# Shaping a minibinder against a DUF4258 domain

A phenylalanine projects from a target helix at this site, with a tyrosine and a second phenylalanine nearby. Lysines and arginines border this aromatic patch, and strands and loops complete the surface. The target is a DUF4258 domain-containing protein from the Patescibacteria group, and the sequence may represent just one domain of it.

Target sequence: MAKFIQSANLFEVRSVLGKNIRTTKRYWEFIVKFKHAELENKLPEVLKTIQKAQFVYQDTEHKEIFLYYYKINKHWICAVCRHLSQDGFLVTAYLTAKSKRRGIKVWPKKK

Starting binder sequence: DFESFPERLDIFLKKNNASISTLERLLREVKRAAKYAPPEEKGVFEEIEAVLWDALFEKEMEQ

Structure prediction before any mutation:
Amino acid sequence: MAKFIQSANLFEVRSVLGKNIRTTKRYWEFIVKFKHAELENKLPEVLKTIQKAQFVYQDTEHKEIFLYYYKINKHWICAVCRHLSQDGFLVTAYLTAKSKRRGIKVWPKKK
Amino acid sequence: DFESFPERLDIFLKKNNASISTLERLLREVKRAAKYAPPEEKGVFEEIEAVLWDALFEKEMEQ
Repeated sequence: MAKFIQSANLFEVRSVLGKNIRTTKRYWEFIVKFKHAELENKLPEVLKTIQKAQFVYQDTEHKEIFLYYYKINKHWICAVCRHLSQDGFLVTAYLTAKSKRRGIKVWPKKK
Repeated sequence: DFESFPERLDIFLKKNNASISTLERLLREVKRAAKYAPPEEKGVFEEIEAVLWDALFEKEMEQ
């Protein structure tokens, strides 16, 4: 492997939960090229999902993991984010027919 | 040709058919290493961890 070089941030956006979520250009290119080709040219929609999620679930097994959901056309986008103390990182995203996978709903907040 | 390290790591995980328990152990190890990494290296560890999370979610979806 070439020398470990830190990649530049591609974005940093504030989520509906108030967490600053980011990822790098290198990681996003990996995701769209080799893992989730359906997200090609859908970065704006993934960002909207983080910023304006209709639902957010906290994973019960991995409590630092939050699944953000937003409906786009006929499908949902799920943006999976790892939350840290001050910020978070987008670890994956995908299109899905379901607005829920698992976990505890943390958004919208109970009235 | 040249592959990025996220792709090389993902290929390695798939080639070895890494289990959920193995991925969870690797996540713990990477989190520990990232905690003590110099500031200029922390971003690399974030990307390594993200590859592991994506692989873990893929493995869980297969079940």

The binder has 63 residues in three helices. Helix 1 lies against the target's Arg26, Phe30 and Phe34, helix 2 reaches its His62 and Glu64, and helix 3 runs across the site. Below, residues belong to the binder unless marked as the target's. All structures and binding effects here are inferred by computation, not observed.

## 1. Positions 7, 24 and 44

With phenylalanine in place of Glu7 and proline in place of both Glu24 and Val44, predicted affinity decreases sharply. Phe7 and Pro44 keep their target partners, Phe34 and Phe4, but Pro24 gives up a hydrogen bond to the target's His62. Proline can distort helices, which may explain why neighboring Gly43 loses its backbone hydrogen bond to the target's Gln6. The starting design stays.

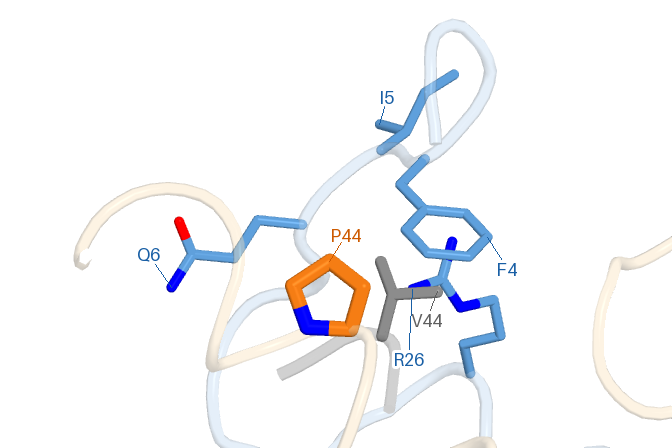
Proline (orange) in place of Val44 (gray), with target residues Phe4, Gln6 and Arg26 in blue. Each close-up shows one of several predicted models, with close polar atoms joined by dashes; the discussion ignores those that don't recur across predictions.

## 2. Positions 24, 50 and 61

Arginine in place of Glu24, leucine in place of Ala50 and serine in place of Met61 give a design that greatly underperforms in silico. Arg24 trades the target's His62 for a salt bridge with its Glu61, and Ser61 lets go of its Tyr94. Leu50 reaches the target's Val91, but Glu47 loses the target's Thr24, suggesting that the added bulk displaces helix 3.

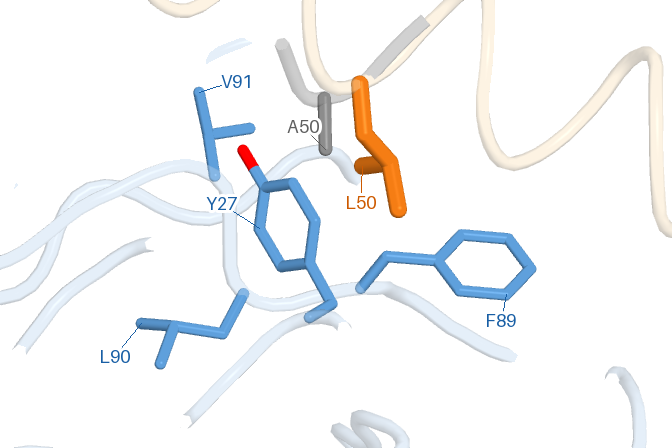
Leucine in place of Ala50, beside target residues Tyr27, Phe89 and Val91.

## 3. Positions 7, 24 and 41

This design has phenylalanine in place of Glu7, leucine in place of Glu24 and serine in place of Glu41. Predicted affinity decreases steeply. Position 7 switches from the target's Phe34 to its Phe30, while Leu24 only grazes the target's His62 and cannot hydrogen-bond to it. Glu41 has little contact to lose, making the other two replacements likelier causes.

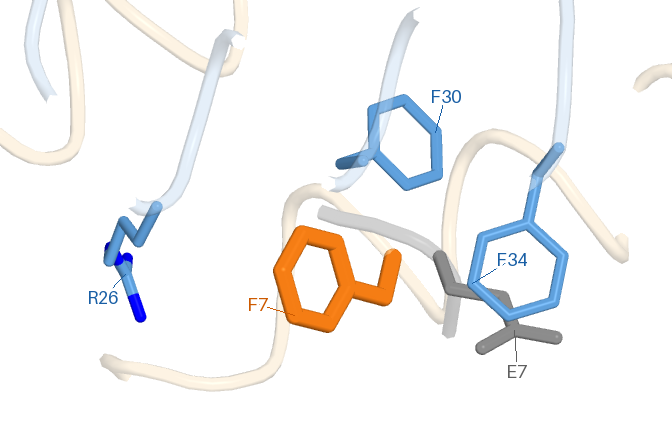
Phenylalanine in place of Glu7, near target residues Arg26, Phe30 and Phe34.

## 4. Positions 49, 50 and 61

Given glutamine in place of both Glu49 and Met61, and leucine in place of Ala50, the binder underperforms badly in silico. The salt bridge from position 49 to the target's Arg82 becomes a hydrogen bond, and Gln61 merely brushes the target's Tyr94. As in design 2, Leu50 reaches the target's Val91 while Glu47 separates from its Thr24, again hinting at crowding.

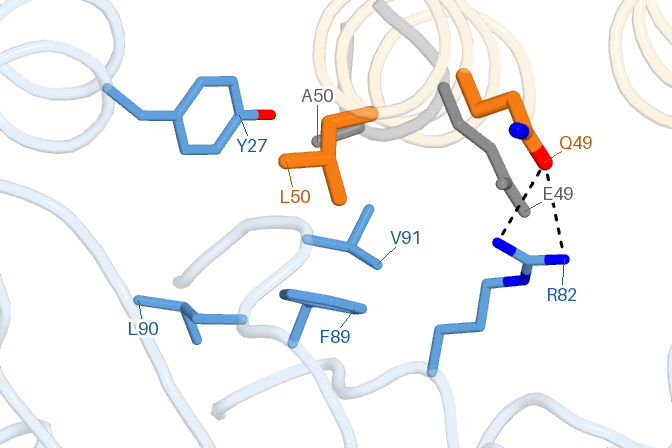
Leucine in place of Ala50 and glutamine in place of Glu49, with target residues Tyr27, Arg82 and Phe89.

## 5. Positions 46, 49 and 58

Aspartate in place of Glu46, glutamine in place of Glu49 and tyrosine in place of Glu58 leave predicted affinity about unchanged. Asp46 preserves the salt bridge to the target's Arg22 and eases repulsion from its Asp87. Gln49 hydrogen-bonds to the target's Arg82, and Tyr58 exchanges a salt bridge with the target's Lys35 for contact with its His36 and Thr92. Gln49 thus seems unlikely to explain design 4 alone. The starting design remains the best design so far.

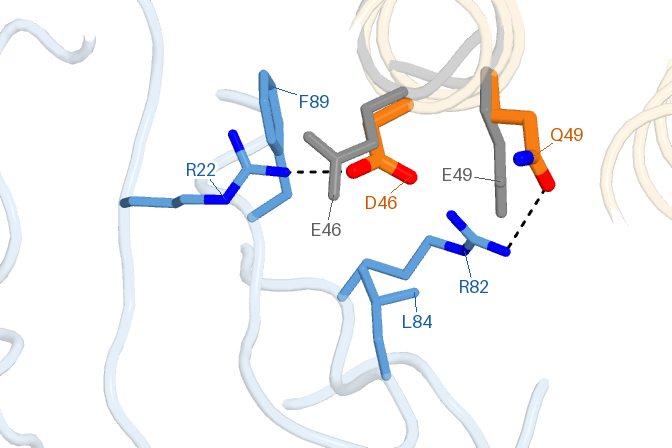
Aspartate in place of Glu46 and glutamine in place of Glu49, facing target residues Arg22, Arg82 and Phe89.

## 6. Positions 24, 47 and 58

Here the binder takes aspartate in place of Glu24 and arginine in place of both Glu47 and Glu58, and predicted affinity decreases greatly. Glu47 hydrogen-bonds to the target's Thr24 and pairs with its Arg26, whereas Arg47 does neither and leans on its Phe30. Arg58 finds no lasting partner. Although Asp24 gains a salt bridge to the target's Arg102, the binder shifts, plausibly because arginine suits this basic surface poorly.

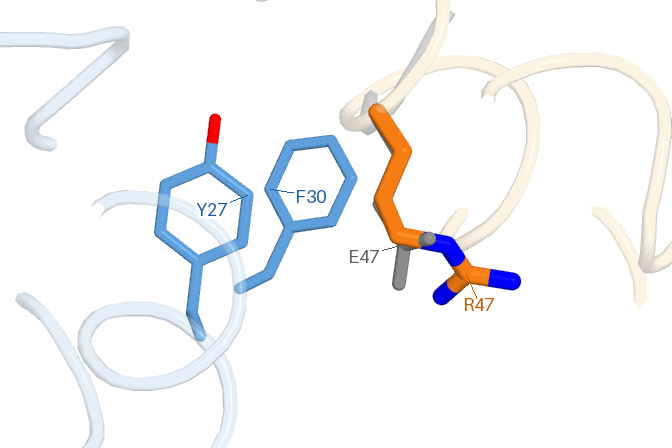
Arginine in place of Glu47 near target residues Tyr27 and Phe30, with the old binder laid onto the new pose.

## 7. Positions 42, 47 and 51

With leucine in place of Lys42, tyrosine in place of Glu47 and phenylalanine in place of Val51, the design underperforms by a wide margin in silico. Position 42 stays peripheral. Tyr47 still hydrogen-bonds to the target's Thr24 but forfeits the salt bridge to its Arg26. Phe51 extends to the target's Lys35, and Pro6 and Asp10 lose contacts, so the rings may be pushing helix 1 aside.

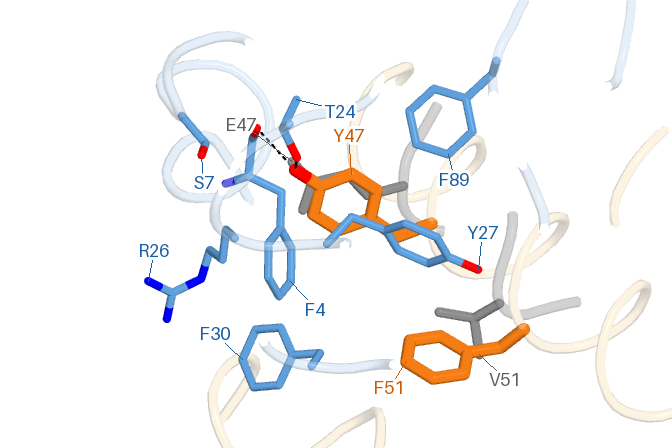
Tyrosine in place of Glu47 and phenylalanine in place of Val51, among target residues Thr24, Arg26, Tyr27 and Phe30.

## 8. Positions 7, 49 and 58

Predicted affinity, with aspartate in place of Glu7 and lysine in place of both Glu49 and Glu58, decreases drastically. The complex cannot be modelled reliably, so the new contacts are unknown. Glu49 and Glu58 pair with the target's Arg82 and Lys35, and reversing both charges could turn attraction into repulsion.

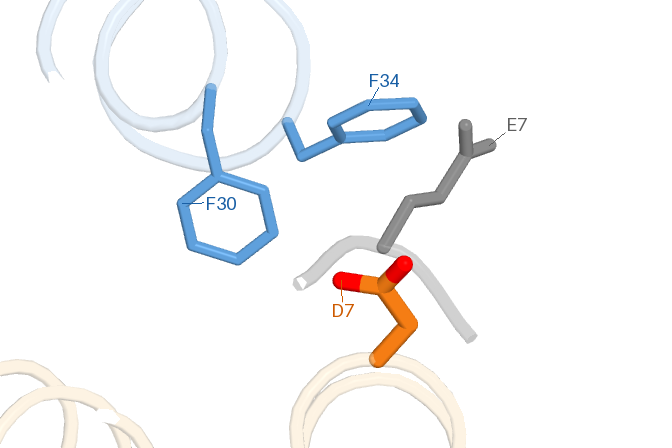
Aspartate in place of Glu7, with target residues Phe30 and Phe34.

## 9. Positions 10, 54 and 58

The replacements are leucine in place of both Asp10 and Asp54, and asparagine in place of Glu58. In silico, the result underperforms severely. All three original acids form salt bridges with the target's Lys35. Both leucines touch the target's Phe30, but the lysine loses its acidic partners, and position 54 loses its hydrogen bonds to the target's His36 and Thr92. Covering a charge without balancing it is probably costly.

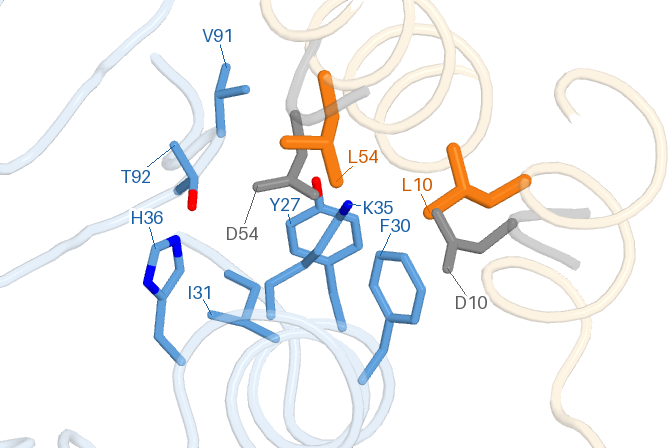
Leucine in place of Asp10 and Asp54, around target residues Phe30, Lys35, His36 and Thr92.

## 10. Positions 8, 58 and 60

Lysine in place of Arg8, arginine in place of Glu58 and lysine in place of Glu60 make no appreciable difference to predicted affinity. Position 8 stays clear of the target. Arg58 sits unfavorably near the target's Lys35, while Lys60 swaps salt bridges with the target's Arg101 and Arg102 for one with its Glu61. This edge offers both charges, so it may accept either. The starting design is kept.

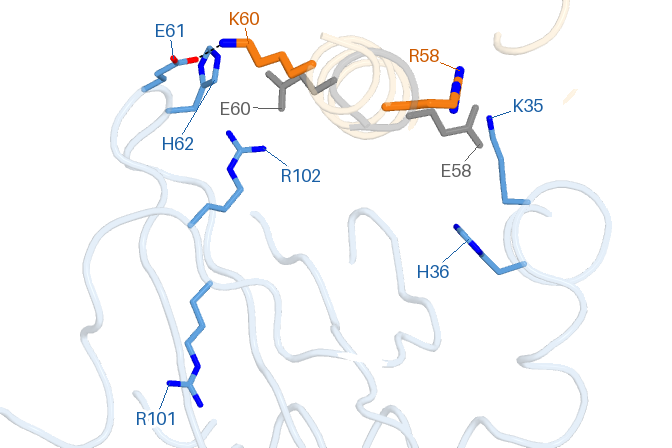
Lysine in place of Glu60 and arginine in place of Glu58, near target residues Lys35, Glu61, Arg101 and Arg102.

## 11. Positions 10, 43 and 61

With phenylalanine in place of Asp10, asparagine in place of Gly43 and alanine in place of Met61, the binder outperforms the starting design in silico. Phe10 gives up a salt bridge but nestles against the target's Phe30, Phe34 and Lys35, leaving Asp54 and Glu58 to balance the lysine. Gly43 offers only a backbone bond to the target's Gln6, whereas Asn43 hydrogen-bonds to the target's Asn9, Arg22 and Ser7 backbone. Ala61 drops the contact with the target's Tyr94.

Aromatic packing and the new hydrogen bonds could both contribute, though neither is tested alone. All three replacements carry forward into the best design so far.

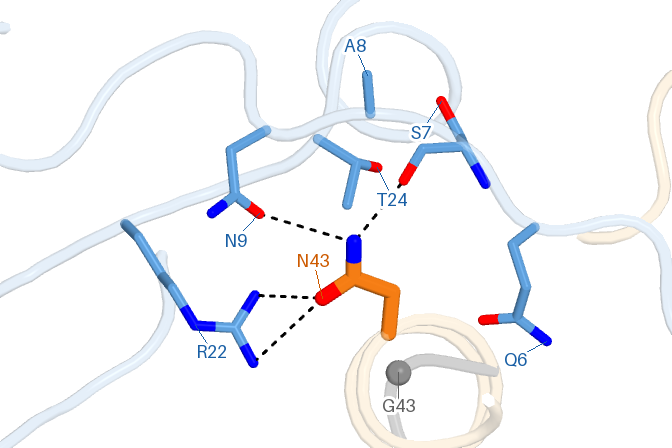
Asparagine in place of Gly43, among target residues Ser7, Asn9, Arg22 and Thr24.

## 12. Positions 42, 47 and 57

Asparagine in place of Lys42, methionine in place of Glu47 and isoleucine in place of Phe57 bring a large decrease in predicted affinity from design 11. Asn42 abandons the salt bridge that Lys42 now makes with the target's Asp87. Met47 lies against the target's Arg26, Tyr27 and Phe30 but cannot reproduce the glutamate's polar bonds. Ile57 keeps the target's Ile65 while losing its Val80 and Val91. The binder shifts, again suggesting that Glu47 helps position it.

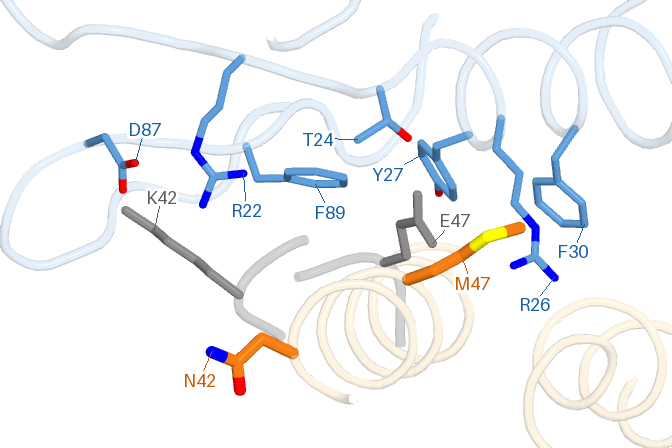
Methionine in place of Glu47 and asparagine in place of Lys42, with target residues Thr24, Arg26, Tyr27 and Asp87.

## 13. Positions 46, 49 and 60

This design carries asparagine in place of Glu46, tyrosine in place of Glu49 and aspartate in place of Glu60, and it strongly underperforms design 11 in silico. Salt bridges to the target's Arg22, Arg82 and Arg102 disappear together, as does the hydrogen bond from Asn43 to that Arg22. Tyr49 gains contact with the target's Glu64 and Ile65, apparently too little to compensate.

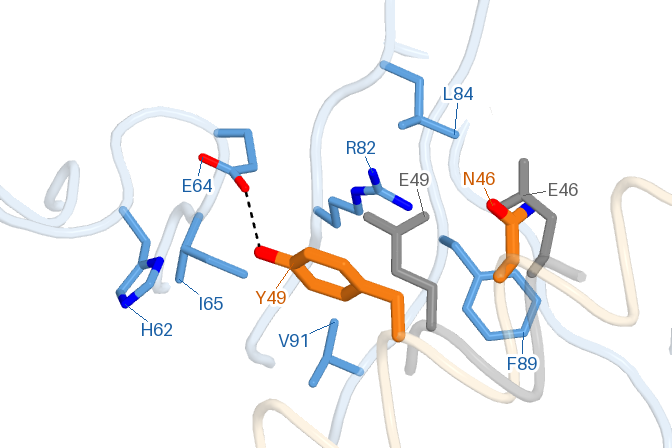
Tyrosine in place of Glu49 and asparagine in place of Glu46, beside target residues Glu64, Ile65, Arg82 and Phe89.

## 14. Positions 46, 53 and 57

With aspartate in place of Glu46 and leucine in place of both Trp53 and Phe57, predicted affinity increases over design 11. Asp46 holds the target's Arg22 without sitting close to its Asp87, as it also does in design 5. Both leucines keep the target's Ile65 but cover less surface than the rings, and neither reaches its Val91. Smaller side chains may let helix 3 settle, since Val51 and Leu56 gain contacts, but the contacts do not fully explain the result. This becomes the best design so far, with all three replacements retained.

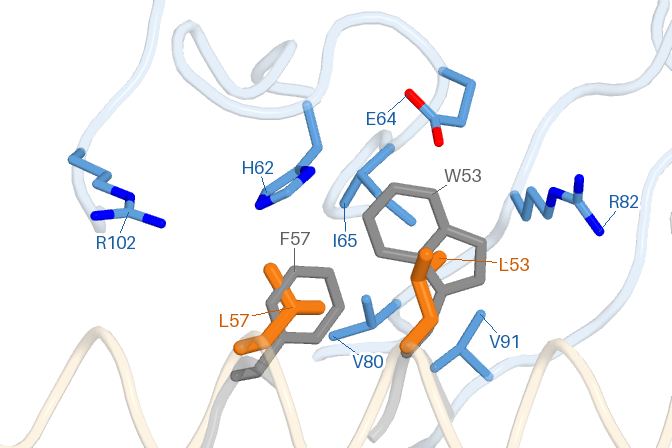
Leucine in place of Trp53 and Phe57, against target residues His62, Ile65, Arg82 and Val91.

## 15. Positions 7, 53 and 54

Given glutamine in place of Glu7, lysine in place of Leu53 and tyrosine in place of Asp54, the binder heavily underperforms design 14 in silico. No dependable arrangement of the complex emerges. The replacements remove acids paired with the target's Lys33 and Lys35, and put a positive charge where leucine meets its Ile65 and Arg82. Any of these could be responsible.

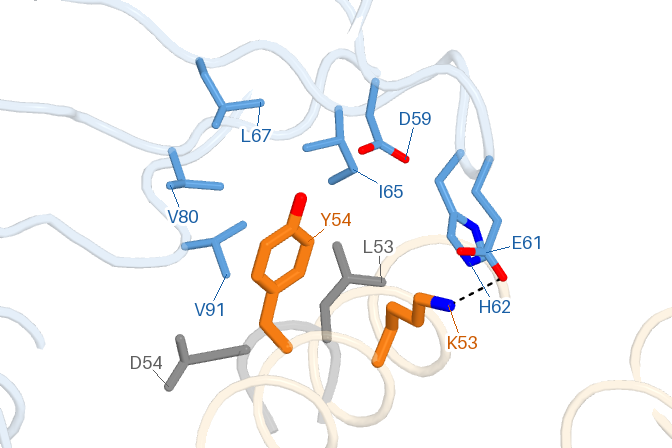
Tyrosine in place of Asp54 and lysine in place of Leu53, with target residues His62, Ile65 and Val91.

## 16. Positions 31, 42 and 51

Threonine in place of Lys31, tyrosine in place of Lys42 and serine in place of Val51 cause predicted affinity to decrease sharply from design 14. The binder's placement is too uncertain to read contacts from. Losing the lysines' salt bridges to the target's Glu64 and Asp87 may matter, as may putting a polar serine where valine meets its Phe30.

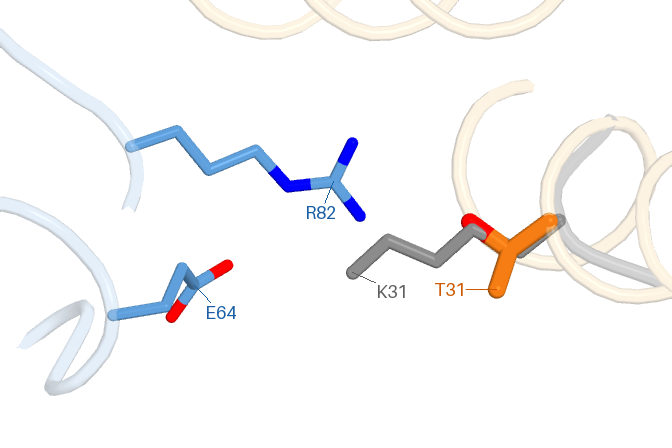
Threonine in place of Lys31 near target residues Glu64 and Arg82, with the variant laid onto the earlier design's pose.

## 17. Positions 41, 50 and 60

The binder receives valine in place of Glu41, leucine in place of Ala50 and methionine in place of Glu60. It underperforms design 14 considerably in silico. Val41 makes no lasting contact, and Met60 cannot pair with the target's Arg102. Leu50 again reaches the target's Val91, while Ser4 and Pro6 leave its Arg26. Leu50 is the common element with designs 2 and 4, which points toward crowding without proving it.

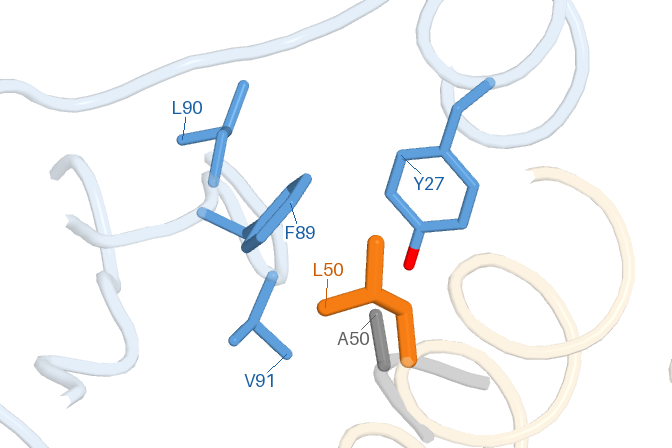
Leucine in place of Ala50, with target residues Tyr27, Phe89 and Val91.

## 18. Positions 43, 46 and 53

With glutamine in place of Asn43, proline in place of Asp46 and tryptophan in place of Leu53, predicted affinity decreases relative to design 14. Gln43 rests against the target's Gln6 without the asparagine's hydrogen bonds, and Pro46 loses the salt bridge to the target's Arg22. Trp53 recovers its broad contact, but its own effect cannot be separated from these losses.

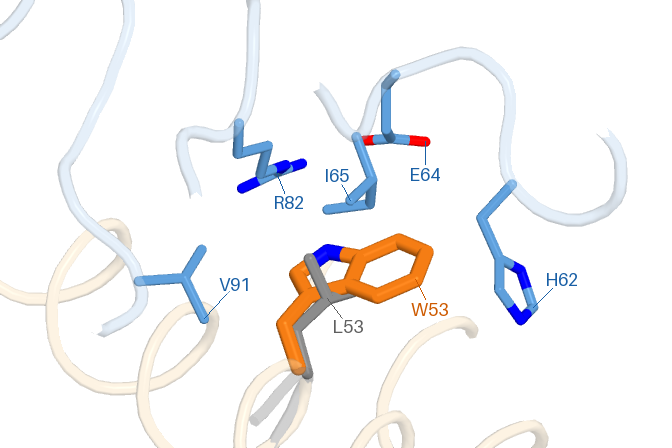
Tryptophan in place of Leu53, with target residues His62, Glu64, Ile65, Arg82 and Val91.

## What this target wants from a binder

Design 14 is the best overall and outperforms the starting design in silico, with a confidently modelled interface. It carries Phe10, Asn43, Asp46, Leu53, Leu57 and Ala61.

Final binder sequence: DFESFPERLFIFLKKNNASISTLERLLREVKRAAKYAPPEEKNVFDEIEAVLLDALLEKEAEQ

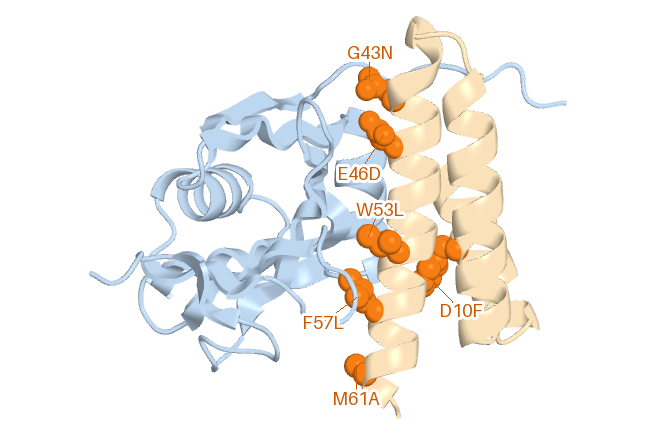
The final complex, with the target in pale blue, the binder in pale orange and side chains that differ from the start as orange spheres.

Because replacements come in groups, the preferences at single positions remain inferences. The predictions favor nonpolar cover for the target's Phe30 and Phe34, supplied by Pro6, Phe10, Ile11 and Val51. They favor a small alanine at position 50, against the target's Tyr27 and Phe89, and leucines at 53 and 57, against its Ile65.

Among polar residues, they favor Asn43 for hydrogen bonds around the target's Asn9, and Glu47 to link its Thr24 and Arg26. Acids at 7, 46 and 54 complement the target's Lys33, Arg22 and Lys35, while glutamate or glutamine at 49 suits its Arg82. Lys31 and Lys42 meet the target's Glu64 and Asp87. Positions 58 and 60 appear more forgiving, and 61 needs no contact.

The predictions disfavor extra bulk at 50 and 51, new prolines within helices, replacing Glu47, and stripping several acids from around the target's basic residues. Every design that replaces Glu24 also underperforms in silico, although that residue makes no steady contact in the final model.